The target is a bacterial DUF4313 domain-containing protein, possibly a single domain of it.

Target sequence: MIFLNMMRKGWWSMDIKQQIEKFDAENKPFYMVDHEDGVYSLCLPLSFLSEEYRDFGQEAFNQYAIRAGEPVTDGRFYTHGDGHEWKYVFEKAFEGEENLKQITFDCEAGGFFCYSRDFDVLAEYGRRFREICMKEQEFTELVCSALSEDRQPVEEEISTEGMTPFFSAVAELAKDKGFKMQGVKDGALTLTLKGEFAVMVDESGGINYHPYDEVFDIMQEVSELRKSIPQEDIAQGMQMNM

Starting minibinder sequence: MKSELLAELIDEYFELKSEYKEAKKEFLEYGAGDPEAEEIFDEVEDEFLKELHKLKFKIKKILRER

Modelled complex:
Amino acid sequence: MIFLNMMRKGWWSMDIKQQIEKFDAENKPFYMVDHEDGVYSLCLPLSFLSEEYRDFGQEAFNQYAIRAGEPVTDGRFYTHGDGHEWKYVFEKAFEGEENLKQITFDCEAGGFFCYSRDFDVLAEYGRRFREICMKEQEFTELVCSALSEDRQPVEEEISTEGMTPFFSAVAELAKDKGFKMQGVKDGALTLTLKGEFAVMVDESGGINYHPYDEVFDIMQEVSELRKSIPQEDIAQGMQMNM
Amino acid sequence: MKSELLAELIDEYFELKSEYKEAKKEFLEYGAGDPEAEEIFDEVEDEFLKELHKLKFKIKKILRER
């Protein structure tokens, strides 16, 4: 009777809010989000990491690049460790586990994101994965194993007809975020992400987009590029496209 | 209705992101190095990041249903 009363008065495990607060405190830089519709996210916000975690896990990706013989740029490796690669590492870490089927990935270059309707499964994966990440040697071998698997490269057909200095600057800016140029049509530059439409930019700086985090991350820079590029180049580009 | 909701969510997302960038700029200028200010900003930053994620999740959900 005493234990039943304890369970009824204060027995319930921490509510979801309290469990998330505990998870976030113990598993930085990962955090969880309750979407209040029965879905929960596990997040690693690569673009917004605090100073303490700015390079979280990045040395493992650097070691992969070194072992693969990739060239350095300005003495640095910046070609790996985006959210899509973090997805591959996560999948490799737990490959074959039945509960992995309850996880849906929604990763972007700027972050590793996944979600589930099963809070306990998602939280346990987050704790397990964070623990693996903290074991530098083990995590390095996991990253190298995950990234060494054959993956079909994305084939691209790139049109340069109608390119302008502004469009070239936007395409170059977006390149580091994982965007690829599809081409210019009707005076608008189209960029894709993972083979799907992501953003379309016109010469006035107008944007039509899918709200990927990577798109949001470039929007301010695209606006600044628009301001910095002479209007004559815009007029010339539009005339050549017609 | 979905077009109006989507536009509102996108506007809210960018407004919130702009507010976060301004808050971080002010913290770096006036609060960095003060342990109490750093602790307060960590909580503020966590709240911004979670709200940004919630907005983006809703936006993506609407777009997937199109």

All structures and binding outcomes described here are computed predictions rather than measurements.

## Variant 1: positions 14 and 21

Phe14Met and Lys21Phe both change the binder's first helix. In the starting design, our first parent, Phe14 rests against target Phe216, while Lys21 has no steady partner.

The pair is expected to help, and this variant becomes the parent. Met14 keeps the Phe216 contact, and Phe21 reaches target Phe48, in a loop. Covering that aromatic ring with another is a plausible source of the gain, though the substitutions are not tested separately.

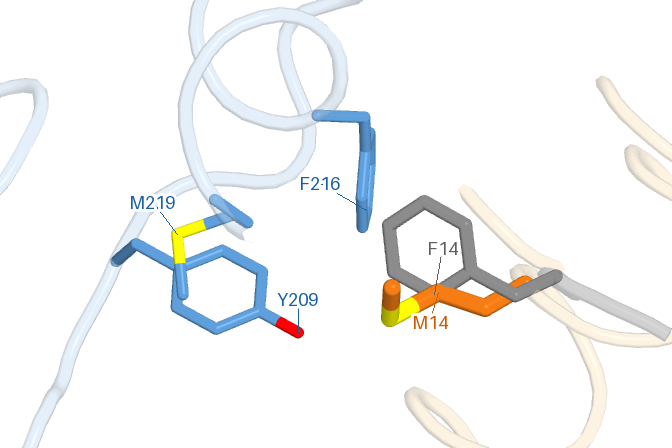
Phe14Met near target Tyr209, Phe216 and Met219, with the old side chain gray, the new one orange and target residues blue. Dashes in these pictures mark polar contacts in a single prediction; the text counts only contacts that most of the models share.

## Variant 2: positions 54, 60 and 66

This variant combines Lys54Thr and Lys60Arg, in the second helix, with Arg66His at the tail. Lys54 lies against target Val33, Lys60 touches target Pro211 and forms salt bridges with Asp106 and Glu108, and Arg66 only grazes target Asn208.

The combination is computed to be highly unfavorable and is discarded. The binder can no longer be placed with confidence, so there are no new contacts to interpret.

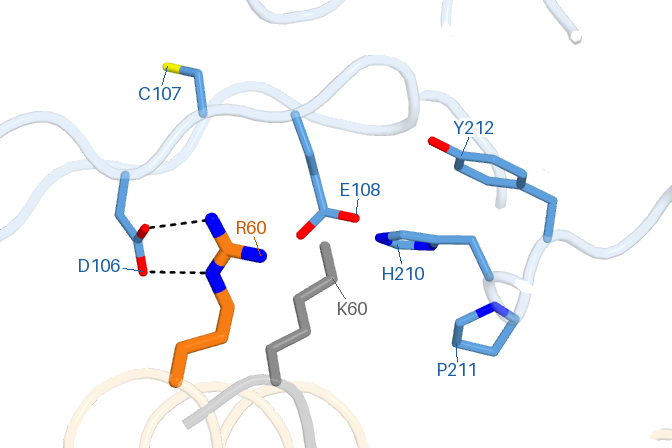
Lys60Arg beside target Asp106, Glu108 and Pro211.

## Variant 3: positions 17, 21 and 60

Next come Lys17His, Phe21Val and Lys60Glu. Lys17 brushes target Asp213, Phe216 and Asp217. Phe21 covers target Phe48, and Lys60 pairs with target Asp106 and Glu108.

These substitutions are expected to hurt badly, and the parent stays. No reliable pose emerges. Glutamate would probably repel the acidic residues that lysine attracts, and valine may be too short to reach Phe48, but we cannot apportion the loss.

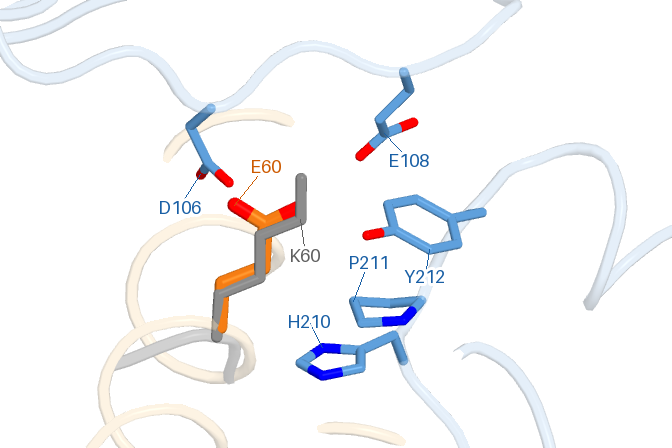
Lys60Glu near target Asp106 and Glu108, with the variant laid onto the parent's pose.

## Variant 4: positions 54 and 60

Lys54Thr and Lys60Arg return, this time with the tail unchanged. They replace the lysine on target Val33 and the lysine bridging target Asp106 and Glu108.

The result is again computed to be very unfavorable, with no trustworthy pose, so we keep the parent. Arg66His is therefore not needed for the loss in variant 2. Either threonine is a poor stand-in for the long Lys54, or arginine fits badly at 60 despite keeping the charge, or both.

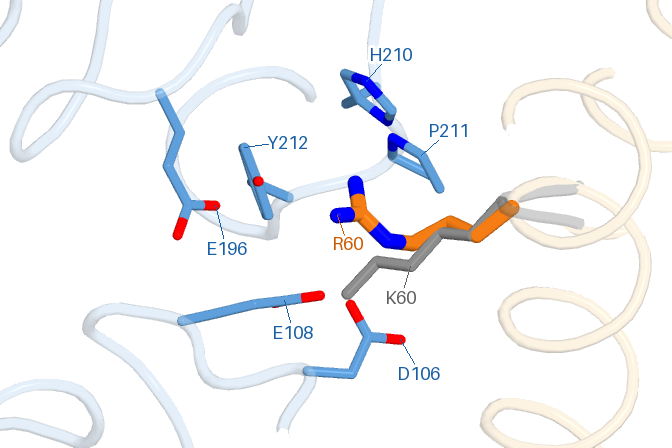
Lys60Arg near target Asp106, Glu108 and Pro211, with the variant superposed on the parent's pose.

## Variant 5: positions 10 and 53

Ile10Trp enlarges a first-helix residue touching target Tyr209. His53Ile replaces a second-helix residue that sits on the target's strands, among Val33, Ser41, Cys43 and Phe113, and hydrogen bonds to Ser41.

Together they are expected to hurt and are not kept. The binder shifts, with Trp10 touching target Asn208 and Tyr209. Ile53 retains the nonpolar contacts but cannot hydrogen bond to Ser41, and binder Lys50 slips off Val33. The missing bond may matter, as may the tryptophan's bulk.

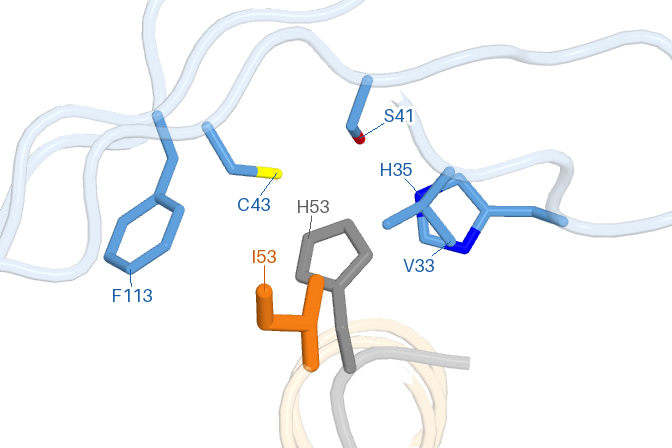
His53Ile among target Val33, Ser41, Cys43 and Phe113.

## Variant 6: position 54

Lys54Asp is a single substitution, putting a short acid where lysine lies against target Val33.

It is computed to be unfavorable, leaving the parent in place. In a shifted pose, Asp54 touches and hydrogen bonds to target His35 but gives up Val33. Lysine probably offers two things here: a long hydrocarbon stem for the valine, and a positive charge near the target's acidic Asp34 and Glu36.

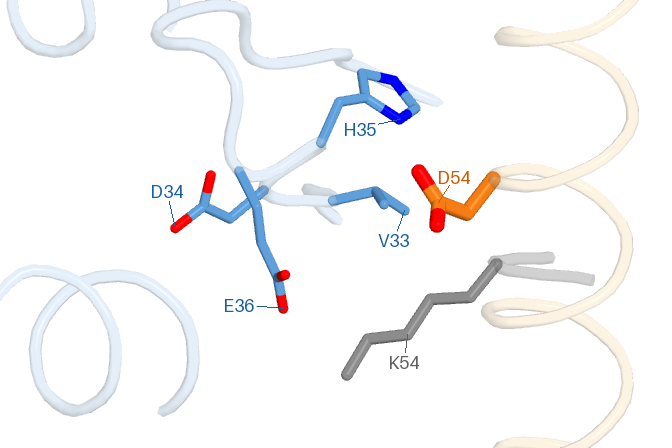
Lys54Asp alongside target Val33, Asp34, His35 and Glu36.

## Variant 7: positions 53 and 57

His53Arg and Phe57Ala alter neighboring turns of the second helix. His53 occupies the site around target Ser41, and Phe57 leans on target His35 and Tyr115.

We discard this pair, which is expected to hurt severely. The prediction settles on no dependable pose. Alanine removes an aromatic contact surface, and arginine may be too long for the histidine's site; either could be responsible.

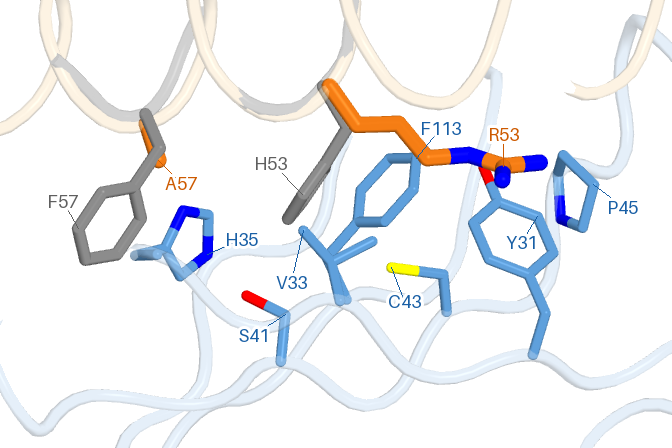
His53Arg and Phe57Ala near target Val33, His35, Ser41 and Phe113, with the variant laid onto the parent's pose.

## Variant 8: positions 56 and 60

Here the substitutions are Lys56Arg and Lys60Asn. Lys56 forms salt bridges with target Glu108 and Asp213 and a hydrogen bond to the Pro211 backbone. Lys60 bridges target Asp106 and Glu108.

The change is computed to be unfavorable and is dropped. As the binder shifts, Arg56 keeps Glu108 and gains target Phe113 but loses Asp213 and Pro211. The short, neutral Asn60 hardly reaches either of its acidic neighbors, so the lost salt bridges at 60 are a likely cost.

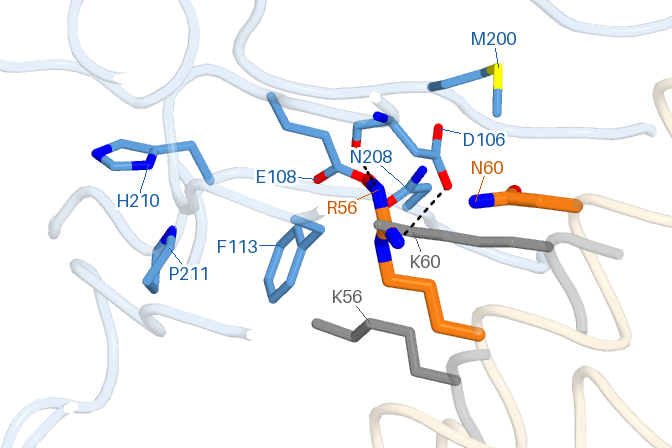
Lys56Arg and Lys60Asn near target Asp106, Glu108, Phe113 and Pro211.

## Variant 9: positions 20, 56 and 57

Lys56Arg now comes with Tyr20Met and Phe57Tyr. Tyr20 touches target Phe48, Lys56 pairs with target Glu108 and Asp213, and Phe57 rests on target His35 and Tyr115.

This set is computed to be favorable and gives us a new parent. The pose shifts, with Met20 still on Phe48. Arg56 bridges target Asp106 and Glu108, hydrogen bonds to the Asp106 backbone and lies against Phe113, while binder Lys60 gives up its Glu108 salt bridge. Tyr57 adds target Val39 and a hydrogen bond to Asp37, and binder Leu49 gains target Pro45. Arginine's broad charged group and tyrosine's hydroxyl both seem suited to these acidic loops, though neither can claim the gain alone.

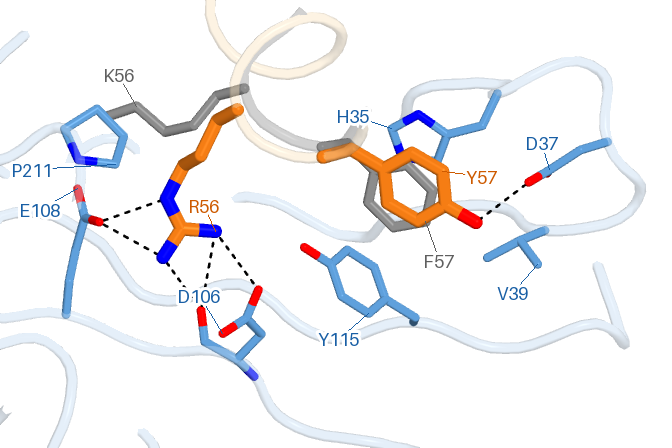
Lys56Arg and Phe57Tyr with target His35, Asp37, Asp106, Glu108 and Tyr115.

## Variant 10: positions 53, 56 and 57

His53Glu is combined with two reversions, Arg56Lys and Tyr57Phe. In the parent, His53 hydrogen bonds to target Ser41, Arg56 engages target Asp106, Glu108 and Phe113, and Tyr57 hydrogen bonds to target Asp37.

The trio is expected to hurt greatly and is set aside. Glu53 touches target Val33, Cys43 and Phe113 but misses Ser41. Lys56 holds only Glu108, and Phe57 cannot make the Asp37 bond. Binder Lys60 regains Glu108, apparently too little to offset polar contacts lost at all three positions.

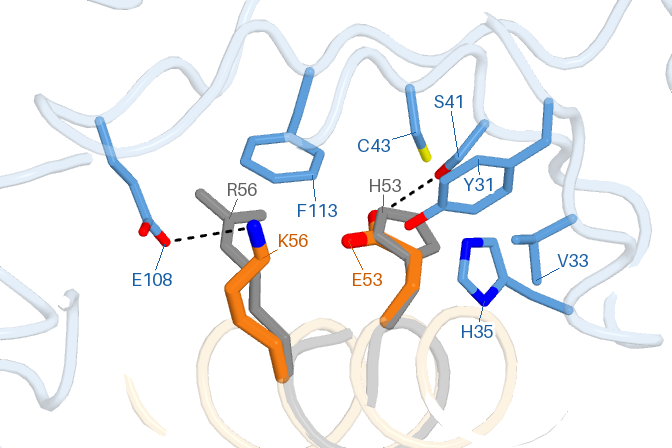
His53Glu and Arg56Lys near target Ser41, Glu108 and Phe113, with the parent laid onto the new pose.

## Variant 11: position 17

Lys17Arg exchanges one basic residue for another at a first-helix position with no steady target contact in this parent.

The substitution is computed to be about neutral, and the parent is retained. Arg17 only skims target Gly206 and Ile207, which may explain the lack of effect. A salt bridge appears between binder Arg66 and target Glu232 without any evident benefit.

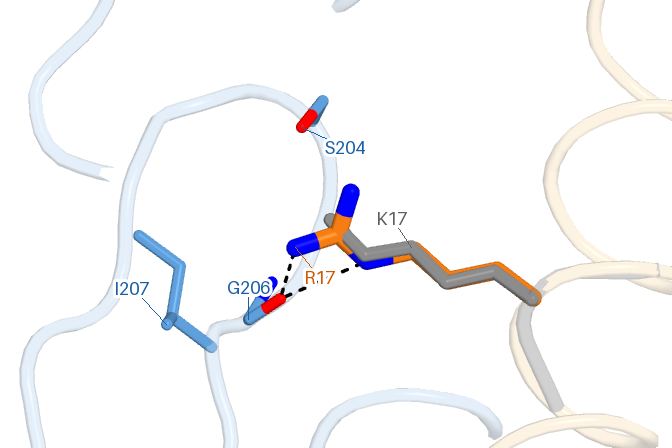
Lys17Arg near target Ser204, Gly206 and Ile207, with the parent superposed on the new pose.

## Variant 12: positions 6 and 54

Leu6Glu and Lys54Glu each introduce an acid. Leu6, early in the first helix, has no lasting target contact, while Lys54 lies on target Val33.

The outcome is computed to be strongly unfavorable, so neither is kept. The pose shifts, Glu6 grazes target Ala235, and Glu54 trades Val33 for a hydrogen bond to target His35. This echoes Lys54Asp and suggests that His35 is poor compensation for losing the lysine. Replacing Leu6 could also disturb the binder's own packing.

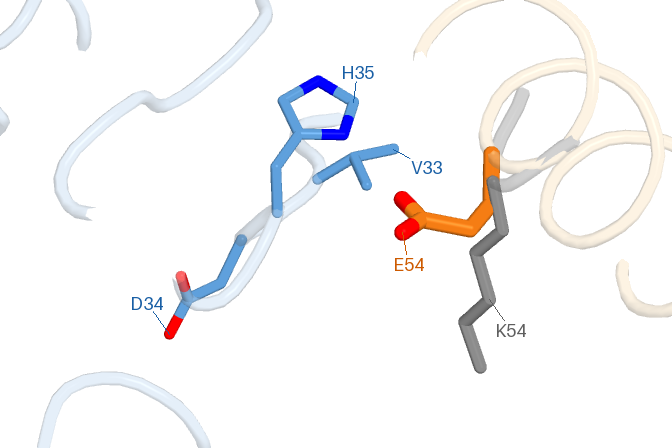
Lys54Glu beside target Val33, Asp34 and His35, with the parent laid onto the new pose.

## Variant 13: positions 50, 56 and 64

Lys50Gln, Arg56Gly and Arg64Tyr all replace basic residues in the second helix. Lys50 bridges to target Asp24 and touches Tyr31 and Val33. Arg56 pairs with target Asp106 and Glu108, and Arg64 also pairs with Asp106.

The set is expected to hurt a great deal, and the parent stands. No credible pose is found. Removing so much positive charge opposite an acidic surface is a likely cause, and glycine may also weaken the helix.

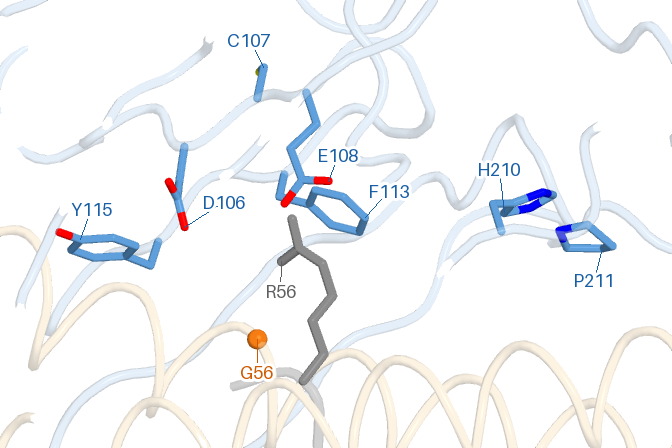
Arg56Gly near target Asp106, Glu108 and Phe113.

## Variant 14: positions 21 and 42

Phe21Trp enlarges the ring on target Phe48, and Asp42Gly removes a second-helix side chain that just brushes target Ser50.

The pair is expected neither to help nor to hurt and is not carried forward. In a shifted pose, Trp21 reaches target Ile207 and Met219 as well as Phe48, while Gly42 has no steady partner. The larger ring seems tolerated, although a benefit could be masked by glycine's cost to the helix.

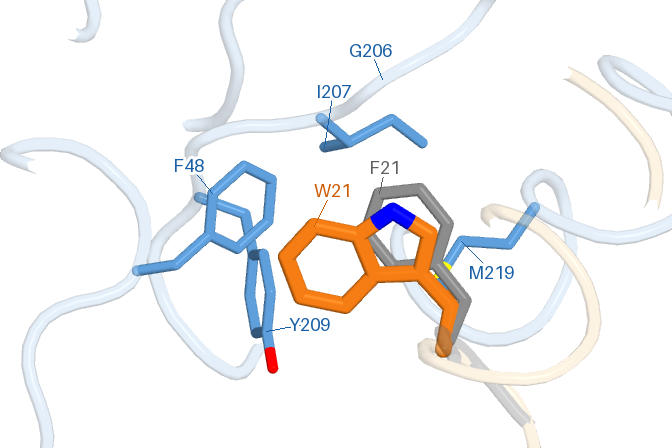
Phe21Trp with target Phe48, Ile207 and Met219, the parent superposed on the new pose.

## Variant 15: position 53

His53Glu now appears alone, with Arg56 and Tyr57 in place. The histidine touches target Val33, Cys43 and Phe113 and hydrogen bonds to Ser41.

This substitution is expected to help, and the variant becomes the parent. Glu53 keeps all those contacts, including the hydrogen bond, and adds target His35. Elsewhere, binder Ile10 gains target Ala235, and binder Tyr13 and Leu63 gain target Met238. Glutamate probably suits the site because its stem covers nonpolar residues while its tip accepts a bond from Ser41. That bond is absent in variant 10, so the benefit appears to depend on the neighbors at 56 and 57.

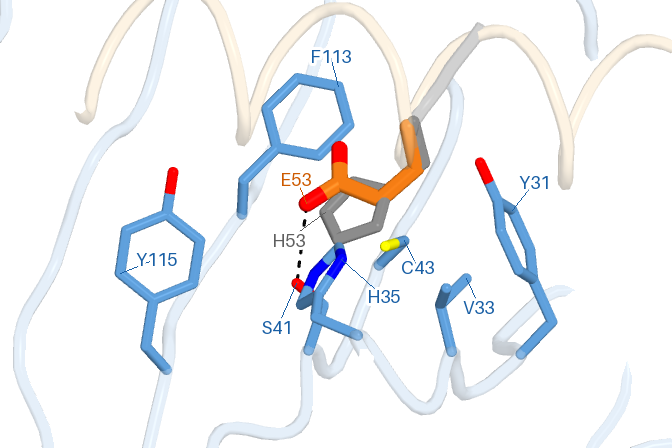
His53Glu among target Val33, His35, Ser41, Cys43 and Phe113, with the parent laid onto the new pose.

## Variant 16: positions 22 and 25

Glu22Arg and Lys25Arg face a target helix from the binder's first helix. Glu22 lightly touches target Gln220 and Ser223, and Lys25 lies on target Phe216.

The pair is computed to make little difference, so the parent is unchanged. Arg22 rests on Gln220, and Arg25 exchanges Phe216 for a salt bridge with target Asp217 and a hydrogen bond to Gln220. Such polar contacts may gain little over contact with water.

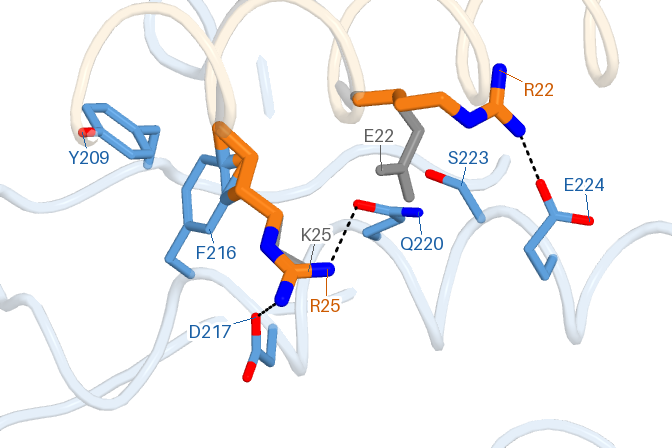
Glu22Arg and Lys25Arg facing target Phe216, Asp217, Gln220 and Ser223.

## Variant 17: positions 17 and 20

Lys17Thr and Met20Leu both sit in the first helix. In the current parent, Lys17 hydrogen bonds to the backbone of target Ser204, and Met20 touches target Phe48.

The change is computed to be favorable, and both substitutions are carried forward. Leu20 stays on Phe48, while Thr17 only grazes target Gly205 and Ser223. Binder Ser18 and Glu22 gain hydrogen bonds to target Glu224 and Gln220, respectively, and binder Phe21 reaches Ser223, though binder Tyr13 loses target Met238. The substituted residues' own contacts do not explain the gain; the helix may simply seat better.

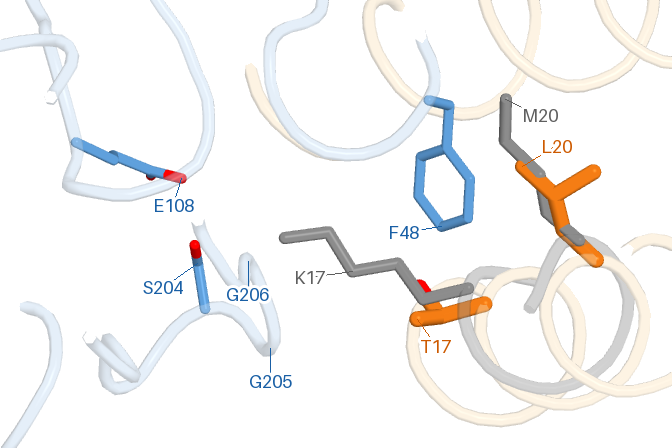
Lys17Thr and Met20Leu near target Phe48, Ser204 and Gly205.

## Variant 18: positions 22, 53 and 63

This variant carries Glu22Asp, Glu53Arg and Leu63Phe. Glu22 hydrogen bonds to target Gln220, and Glu53 to target Ser41. Leu63, late in the second helix, nestles among target Ala235, Met238, Gln239 and Met242.

These substitutions are expected to hurt substantially and are rejected. The binder shifts, and Asp22 and Phe63 have no steady partners. Arg53 bridges target Asp106 and Glu108 but loses Ser41. Binder Ile10, Asp11 and Met14 also lose target contacts. The new salt bridges apparently cannot repay a poorer fit along both helices.

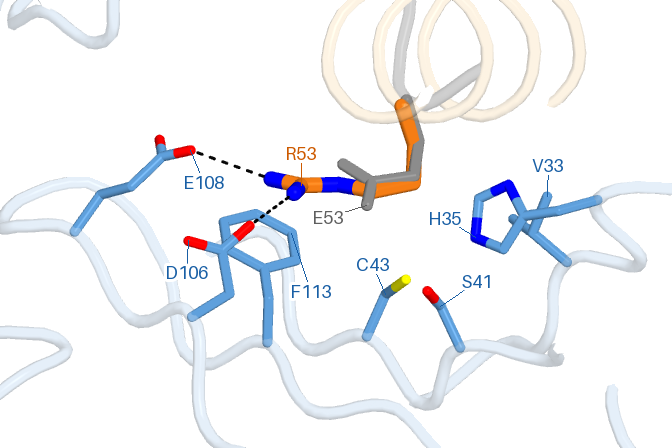
Glu53Arg near target Ser41, Asp106 and Glu108, with the parent superposed on the new pose.

## What this target wants from a binder

The best design is variant 17, which carries Phe14Met, Lys17Thr, Tyr20Leu, Lys21Phe, His53Glu, Lys56Arg and Phe57Tyr. It is computed to be far more favorable than the starting design, and its interface is predicted with confidence.

Final sequence: MKSELLAELIDEYMELTSELFEAKKEFLEYGAGDPEAEEIFDEVEDEFLKELEKLRYKIKKILRER

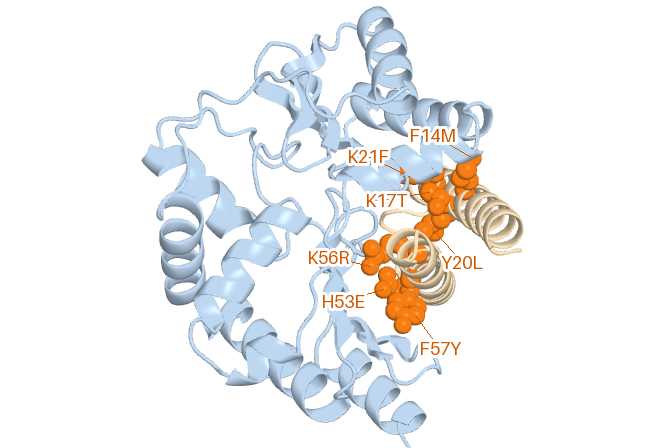
The final complex, with the target pale blue, the binder pale orange and side chains that differ from the start as orange spheres.

On the binder's second helix, the predictions favor long basic side chains facing the target's acids: Lys50 at Asp24, and Arg56, Lys60 and Arg64 around Asp106 and Glu108. Binder position 53 favors a side chain that lies on the target's strands and hydrogen bonds to Ser41, with glutamate doing best alongside Arg56 and Tyr57. That tyrosine supplies a ring for target His35 and Val39 and a hydroxyl for Asp37. Lysine is preferred at binder position 54, against target Val33.

The predictions also favor nonpolar cover for target Phe48, supplied by binder Leu20 and an aromatic ring at 21. Binder Ile10 and Leu63 rest against the target helix around Ala235. Extra polar contacts from binder positions 22 and 25 bring no clear predicted gain.

The predictions argue against acids at binder position 54, isoleucine or arginine at 53, replacing Lys60, and small side chains at 21, 56 or 57. Only Lys54Asp among these is tested alone, so the other warnings are inferences from combinations.